# Fitting a helical minibinder to the greasy loops of a DUF192 protein

How does a small helical protein grip a surface made mostly of loops? The target, a DUF192 domain-containing protein from a Candidatus Woesearchaeota archaeon, presents aromatic and aliphatic side chains mixed with backbone groups and a few charges. A binder has to cover the greasy parts without stranding polar atoms away from water.

The target sequence: MAMKNITRKSKLAECAVMCTSPLQKARGLIFRRRIKDEAYLFIFEKEAYVPLHMLFVFFPIDVLYLDGRKKVVEMKECFAPFAFYQPQKKARYVIELPAGTVKISRTRIGDAISF

The starting binder, 74 residues long: SAMSPFDFVRLFLQLMLEKIREKGIENFSEEVLFEIFKEVVEDIAGVDPDSEERKDQVKKAFEQFMRLLKEMLQ

Modelled complex:
């Protein structure tokens, strides 16, 4: 399933790895090779503040936080290995992308994402 | 990953303690802990922790895990 920014008519990823279970959310990108054309999609039942960590992740990523309408409400570009991030907004979906994807796709707050 | 670092470290430690109990290990040297750490890495991530590609990353991750764990226990 391709992931796209509908608002900008741009591609975010060729496919999405779905992370719905607690184990999938814990595993995420740990010890993975640098992602290239994949997104990691974290799905939550309700909007919540979703802290992130990059423990055991050895490459930077871009992150999108989406509300229940799949609109971008917060972004963290070039999220570094071993860093932690506490978001300021609640999200229903969190998307982890290759670093640089937000810039290349011209993604901004309020954009609509399909997946 | 989409969870707090505290929750992640706690989960990882729980998995290590489960393996320690299963093996009947009574001596917790750093070397023993590292071997257990590698087993948990393989279980969760599906990678060979001793491969040339991974061994430096896994050692670095263990050092960071132990540092964070010590900070949490302070």

All structures and outcomes here are computed, and none is measured. Each trial makes one or two replacements in the working design, the best binder so far, and is compared with it.

## The N-terminal tail and helices 2 and 3

What does P5V do at the start of the binder's helix 1?

Prediction: The rank is essentially unchanged, so proline stays. Proline rests against the target's H53 and F84, while valine keeps F84 and trades H53 for L55. Either small nonpolar side chain seems adequate here.

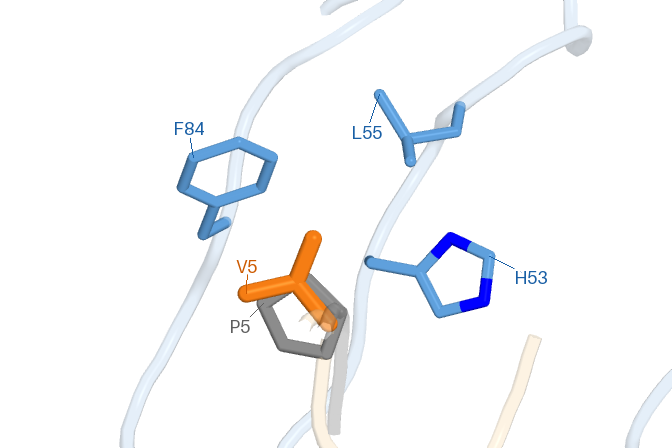
P5V beside the target's H53, L55 and F84, with the old side chain gray, the new one orange and target residues blue. These views use one predicted model apiece and draw its polar contacts as dashes; a bond that most other predictions lack is treated as absent in the text.

How does A2P fare in the N-terminal tail?

Prediction: It ranks higher and joins the working design. Alanine touches the target's F42, and proline reaches the target's F44 as well. The backbone of binder S1 also gains a hydrogen bond to target E96. Proline restricts backbone rotation, so it may hold the tail in a useful shape.

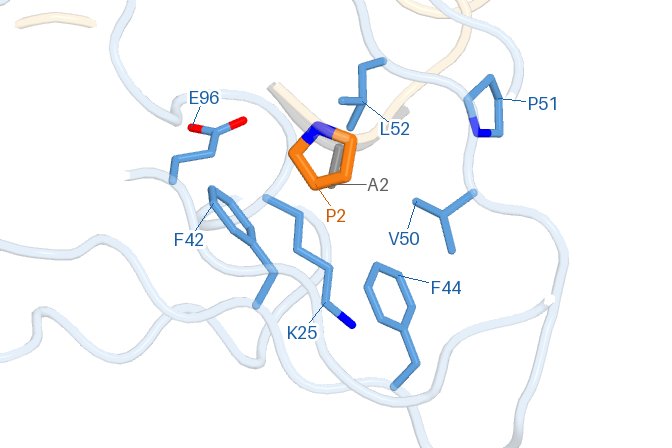
A2P with the target's F42, F44 and E96.

What happens with Q57K in helix 3?

Prediction: The calculation has no real preference, and glutamine is retained. Both side chains lie against the target's F58, probably through their methylene groups, so the charge at the tip may matter little.

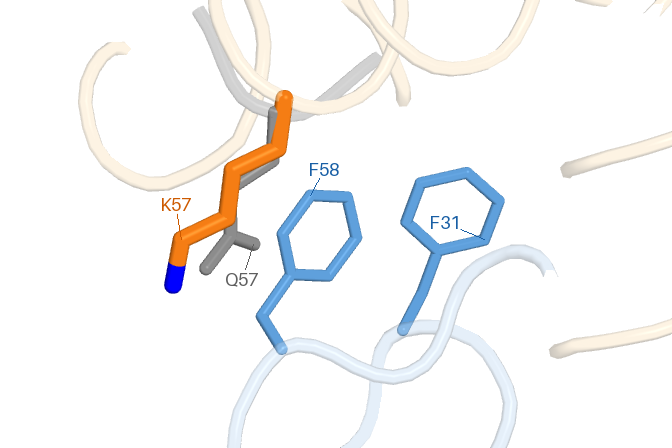
Q57K near the target's F31 and F58.

What about S1Y/I44D, which changes the tail and helix 2 together?

Prediction: The pair ranks far lower and is dropped. No reliable pose emerges, so there are no new contacts to read. Serine had hydrogen-bonded through its backbone to the target's H53 and E96, and isoleucine had leaned on target R27 and I30. Tyrosine could crowd the tail, or aspartate could put charge against a greasy surface, but the trial cannot separate them.

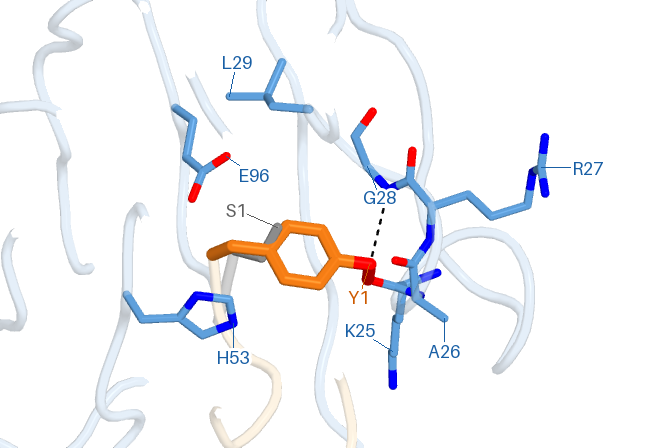
The S1Y replacement among the target's A26, G28, L29, H53 and E96.

And S1Q on its own?

Prediction: This replacement is predicted to strengthen binding and is carried forward. Glutamine keeps serine's backbone hydrogen bonds, extends to the target's G28, L29 and V57, and adds a side-chain hydrogen bond to target E96. Binder M3 also pairs its backbone with target H53. A longer side chain with a polar tip seems to suit this mixed pocket.

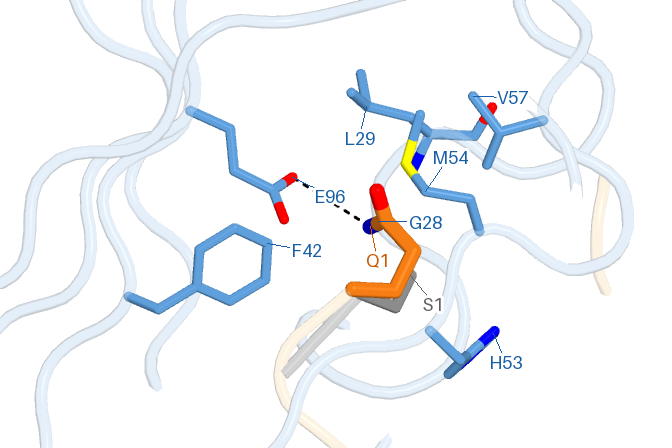
S1Q with the target's G28, L29, H53, V57 and E96.

What does E53Q do in the loop before helix 3?

Prediction: The calculation disfavors it, and glutamate stays. The binder's E53 forms a salt bridge with the target's R33, whereas glutamine hardly reaches that arginine. The two side chains have nearly the same shape, which points to the charge as the useful feature.

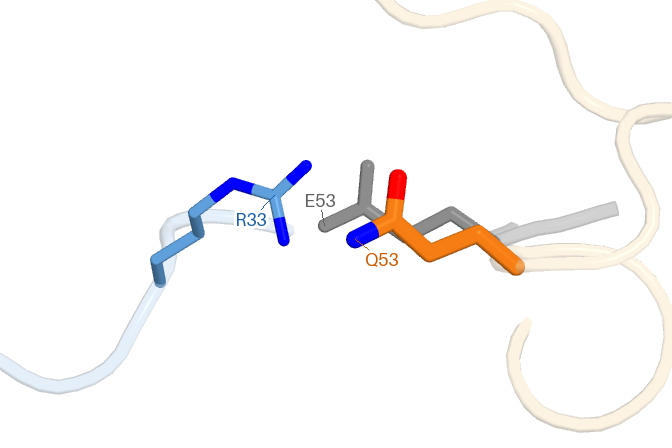
E53Q opposite the target's R33.

How does helix 2 respond to A45L?

Prediction: The design ranks much lower, so alanine is kept. Its methyl group sits against the target's F31, and with leucine the complex cannot be modelled with confidence. There is probably no room for a larger side chain, however well its chemistry matches.

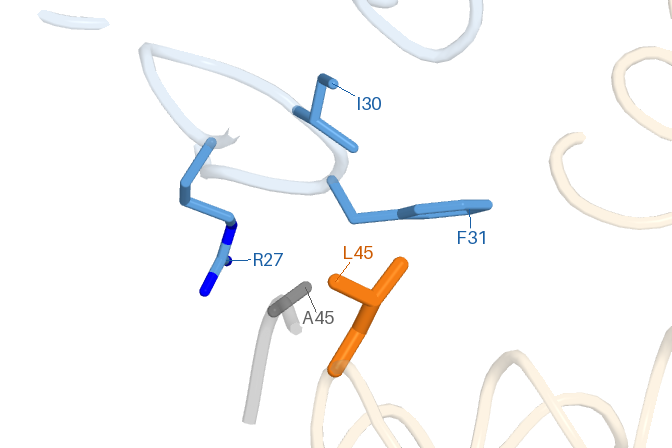
A45L beside the target's R27, I30 and F31.

What comes of combining Q1I/P5V?

Prediction: The combination is strongly disfavored and is set aside. Isoleucine adds contacts with the target's A26 and I30 but cannot make glutamine's side-chain hydrogen bond to target E96. Valine touches target H53 and F84, as proline does. Binder M3 loses its backbone bond to target H53, and binder S4 leaves target P51. P5V was neutral earlier, which casts suspicion on isoleucine, though Q1I is not tested alone.

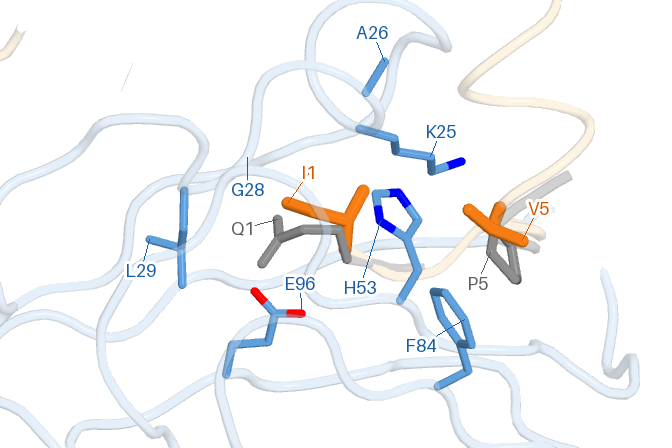
Q1I/P5V with the target's A26, L29, H53, F84 and E96.

## The helices around the target's F31 and F56

What is the effect of F12W/K60E, in helices 1 and 3?

Prediction: The pair ranks higher, and both replacements enter the working design. Tryptophan keeps phenylalanine's contact with the target's F56 and also reaches target I30. Glutamate lies against target F82, as lysine did. The larger ring or the reversed charge could be responsible. The gain comes even though binder Q1 loses its side-chain bond to target E96.

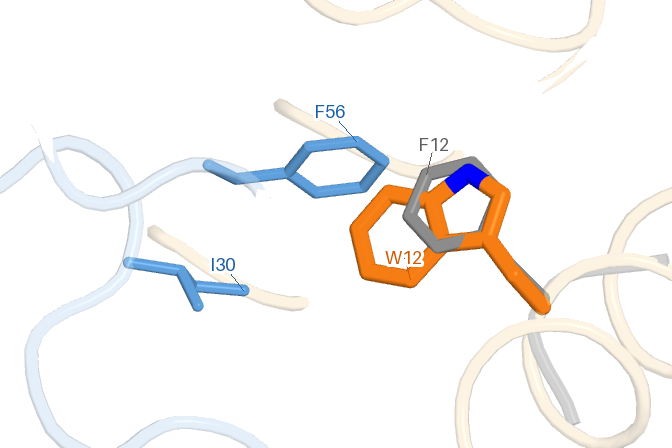
The F12W replacement next to the target's I30 and F56.

Does F65Y, in helix 3, make a difference?

Prediction: The rank barely moves, and phenylalanine remains. Both rings contact the target's F56. The added hydroxyl appears to be tolerated but finds no hydrogen-bond partner on the target.

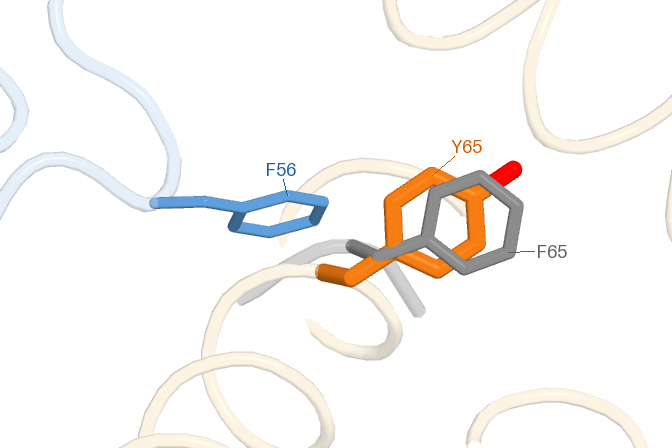
F65Y against the target's F56.

How about R54F, also in helix 3?

Prediction: It is predicted to weaken binding and is not adopted. Arginine sits near the like-charged R33 of the target, but it also donates a hydrogen bond to the backbone of target F31. Phenylalanine removes the charge and settles against F31, giving up that bond. The bond seems to be worth more than the new packing.

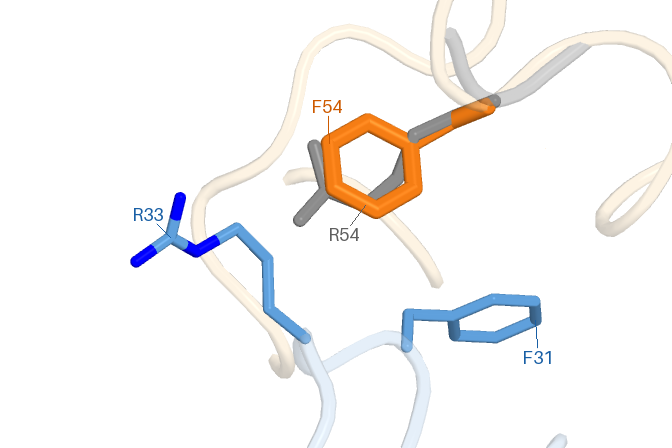
R54F with the target's F31 and R33.

## The tail and the faces of helices 1 and 2

Back in the tail, what does P2V do?

Prediction: Valine ranks lower, so proline stays. It keeps the contacts with the target's F42 and F44 and adds target K25, V50, L52 and V94. However, binder Q1 swaps its backbone bond to target E96 for a side-chain one, and binder M3 loses its backbone bond to target H53. The extra packing may come at the expense of the tail's alignment.

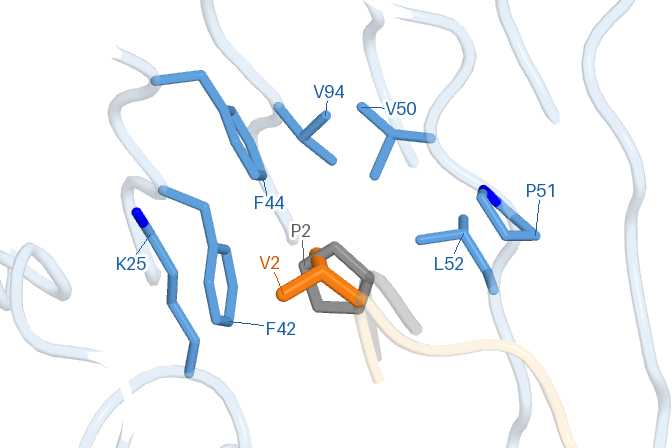
P2V among the target's K25, F42, F44, V50, L52 and V94.

What follows from F37H in helix 2?

Prediction: The rank falls sharply, and phenylalanine is retained. Both rings touch the target's F56, so the contacts alone do not explain the drop. Histidine is smaller and more polar, and may be a poor fit for this aromatic cluster.

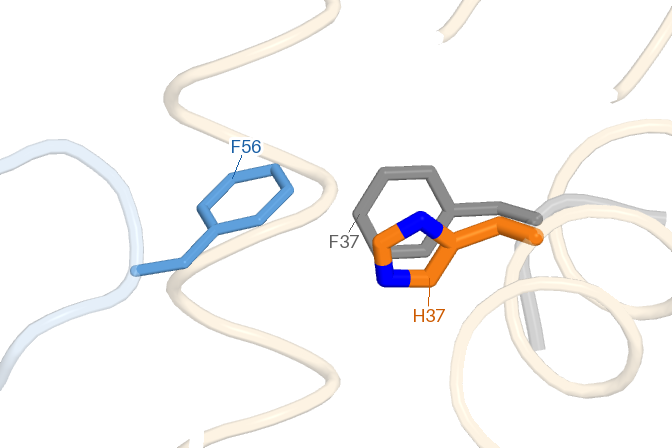
F37H beside the target's F56.

Where does P2L leave the design?

Prediction: It is disfavored by the calculation and discarded. Compared with proline, leucine adds the target's K25, V50 and L52 and makes a backbone hydrogen bond with K25. Binder Q1 finds new backbone bonds, but the one to target E96 disappears, as does the bond from binder M3 to target H53. As with valine, the tail seems to shift out of the arrangement that proline supports.

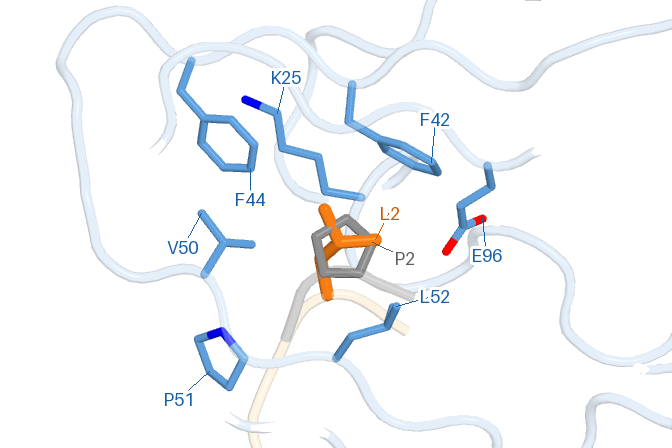
P2L with the target's K25, F42, F44, V50 and L52.

What does V9D do in helix 1?

Prediction: It ranks far lower, and valine stays. Valine only grazes the target's L55, yet the aspartate variant yields no dependable pose. A charge here may disturb the binder's own core or the greasy rim of the interface, and aspartate is also a poor helix former.

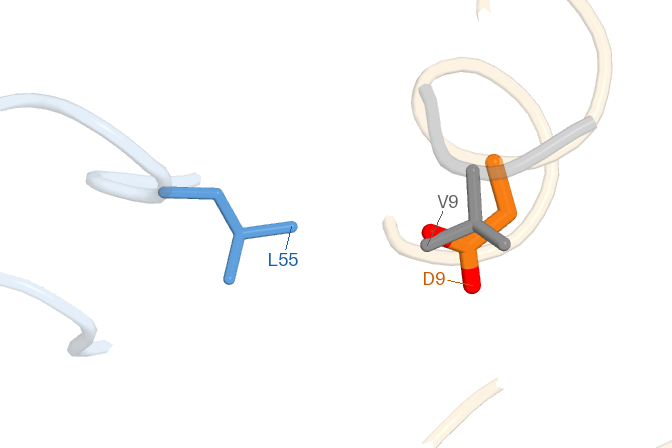
V9D, laid onto the earlier design's pose, near the target's L55.

## Helix 2 at the target's A26 and R27, and the end of the tail

How does I44F play out in the binder's helix 2?

Prediction: The calculation favors it, and it becomes part of the working design. Phenylalanine preserves isoleucine's packing and backbone hydrogen bond with the target's R27, and also reaches target A26. A broad ring plausibly covers this helical stretch better. Elsewhere, binder W12 loses target I30 and binder M3 its bond to target H53, while binder Q1 regains its side-chain bond to target E96.

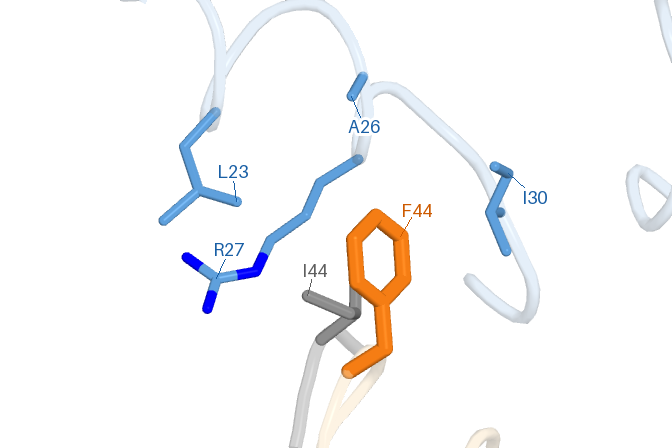
I44F with the target's L23, A26, R27 and I30.

And F44V at the same binder position?

Prediction: Valine is predicted to weaken binding, so phenylalanine is kept. The backbone hydrogen bond to the target's R27 survives, but the packing against target A26 and R27 is gone. Across valine, isoleucine and phenylalanine, the longest reach does best.

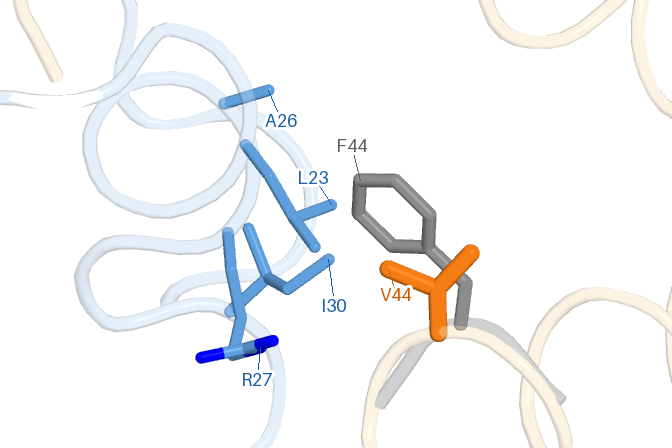
F44V facing the target's A26 and R27.

What does S4G do where the tail meets helix 1?

Prediction: It ranks about level, and serine remains. Serine touches the target's P51, while glycine only brushes P51 and H53. Binder M3 recovers its backbone bond to target H53. Either the changes offset each other or this side chain contributes little.

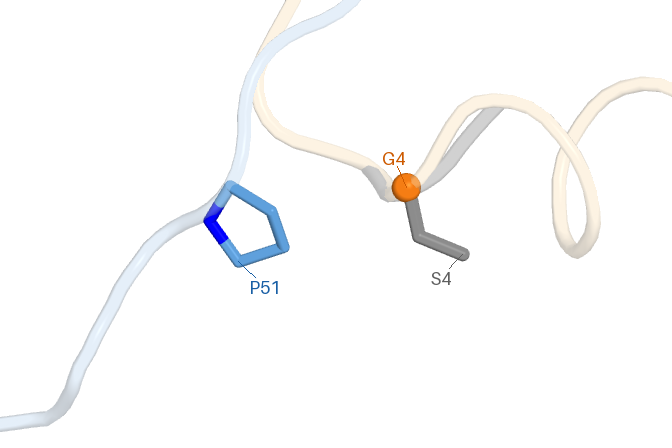
S4G next to the target's P51.

## What this target wants

The best design carries S1Q/A2P/F12W/I44F/K60E. It ranks far above the start, and its interface is predicted with confidence.

Its sequence: QPMSPFDFVRLWLQLMLEKIREKGIENFSEEVLFEIFKEVVEDFAGVDPDSEERKDQVKEAFEQFMRLLKEMLQ

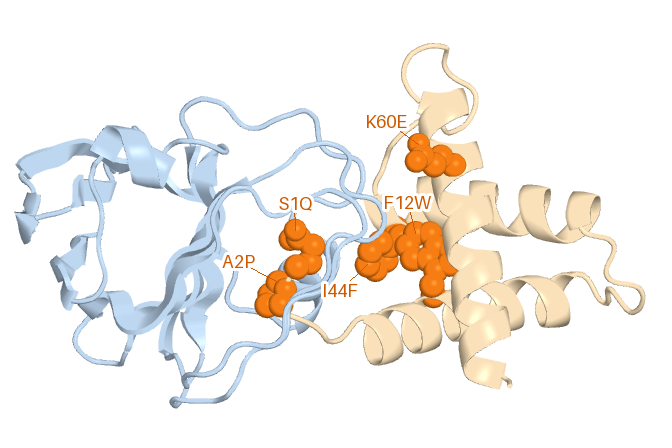
The whole final complex, with the target pale blue, the binder pale orange and side chains that differ from the start as orange spheres.

The predictions favor a nonpolar center around the target's F31 and F56. Binder F8, W12, F37 and F65 surround F56, while binder V41, A45, V58 and A61 meet F31. Position 37 does far better with phenylalanine than histidine, position 45 with alanine than leucine, and position 9 with valine than aspartate. At binder position 44, an aromatic ring is preferred over the target's A26 and R27. The binder's W12 and E60 are supported only as a pair.

In the tail, the calculation favors polar glutamine at position 1 and proline at position 2, which lie along the target's H53, E96, F42 and F44. At the rim, it favors binder E53 for its salt bridge with target R33, and binder R54 for its hydrogen bond to the backbone of target F31. Binder positions 4, 5, 57 and 65 tolerate the single replacements tried.

The predictions argue against bulk in tight spaces, polar groups in the greasy center, and extra nonpolar contacts that displace well-placed hydrogen bonds.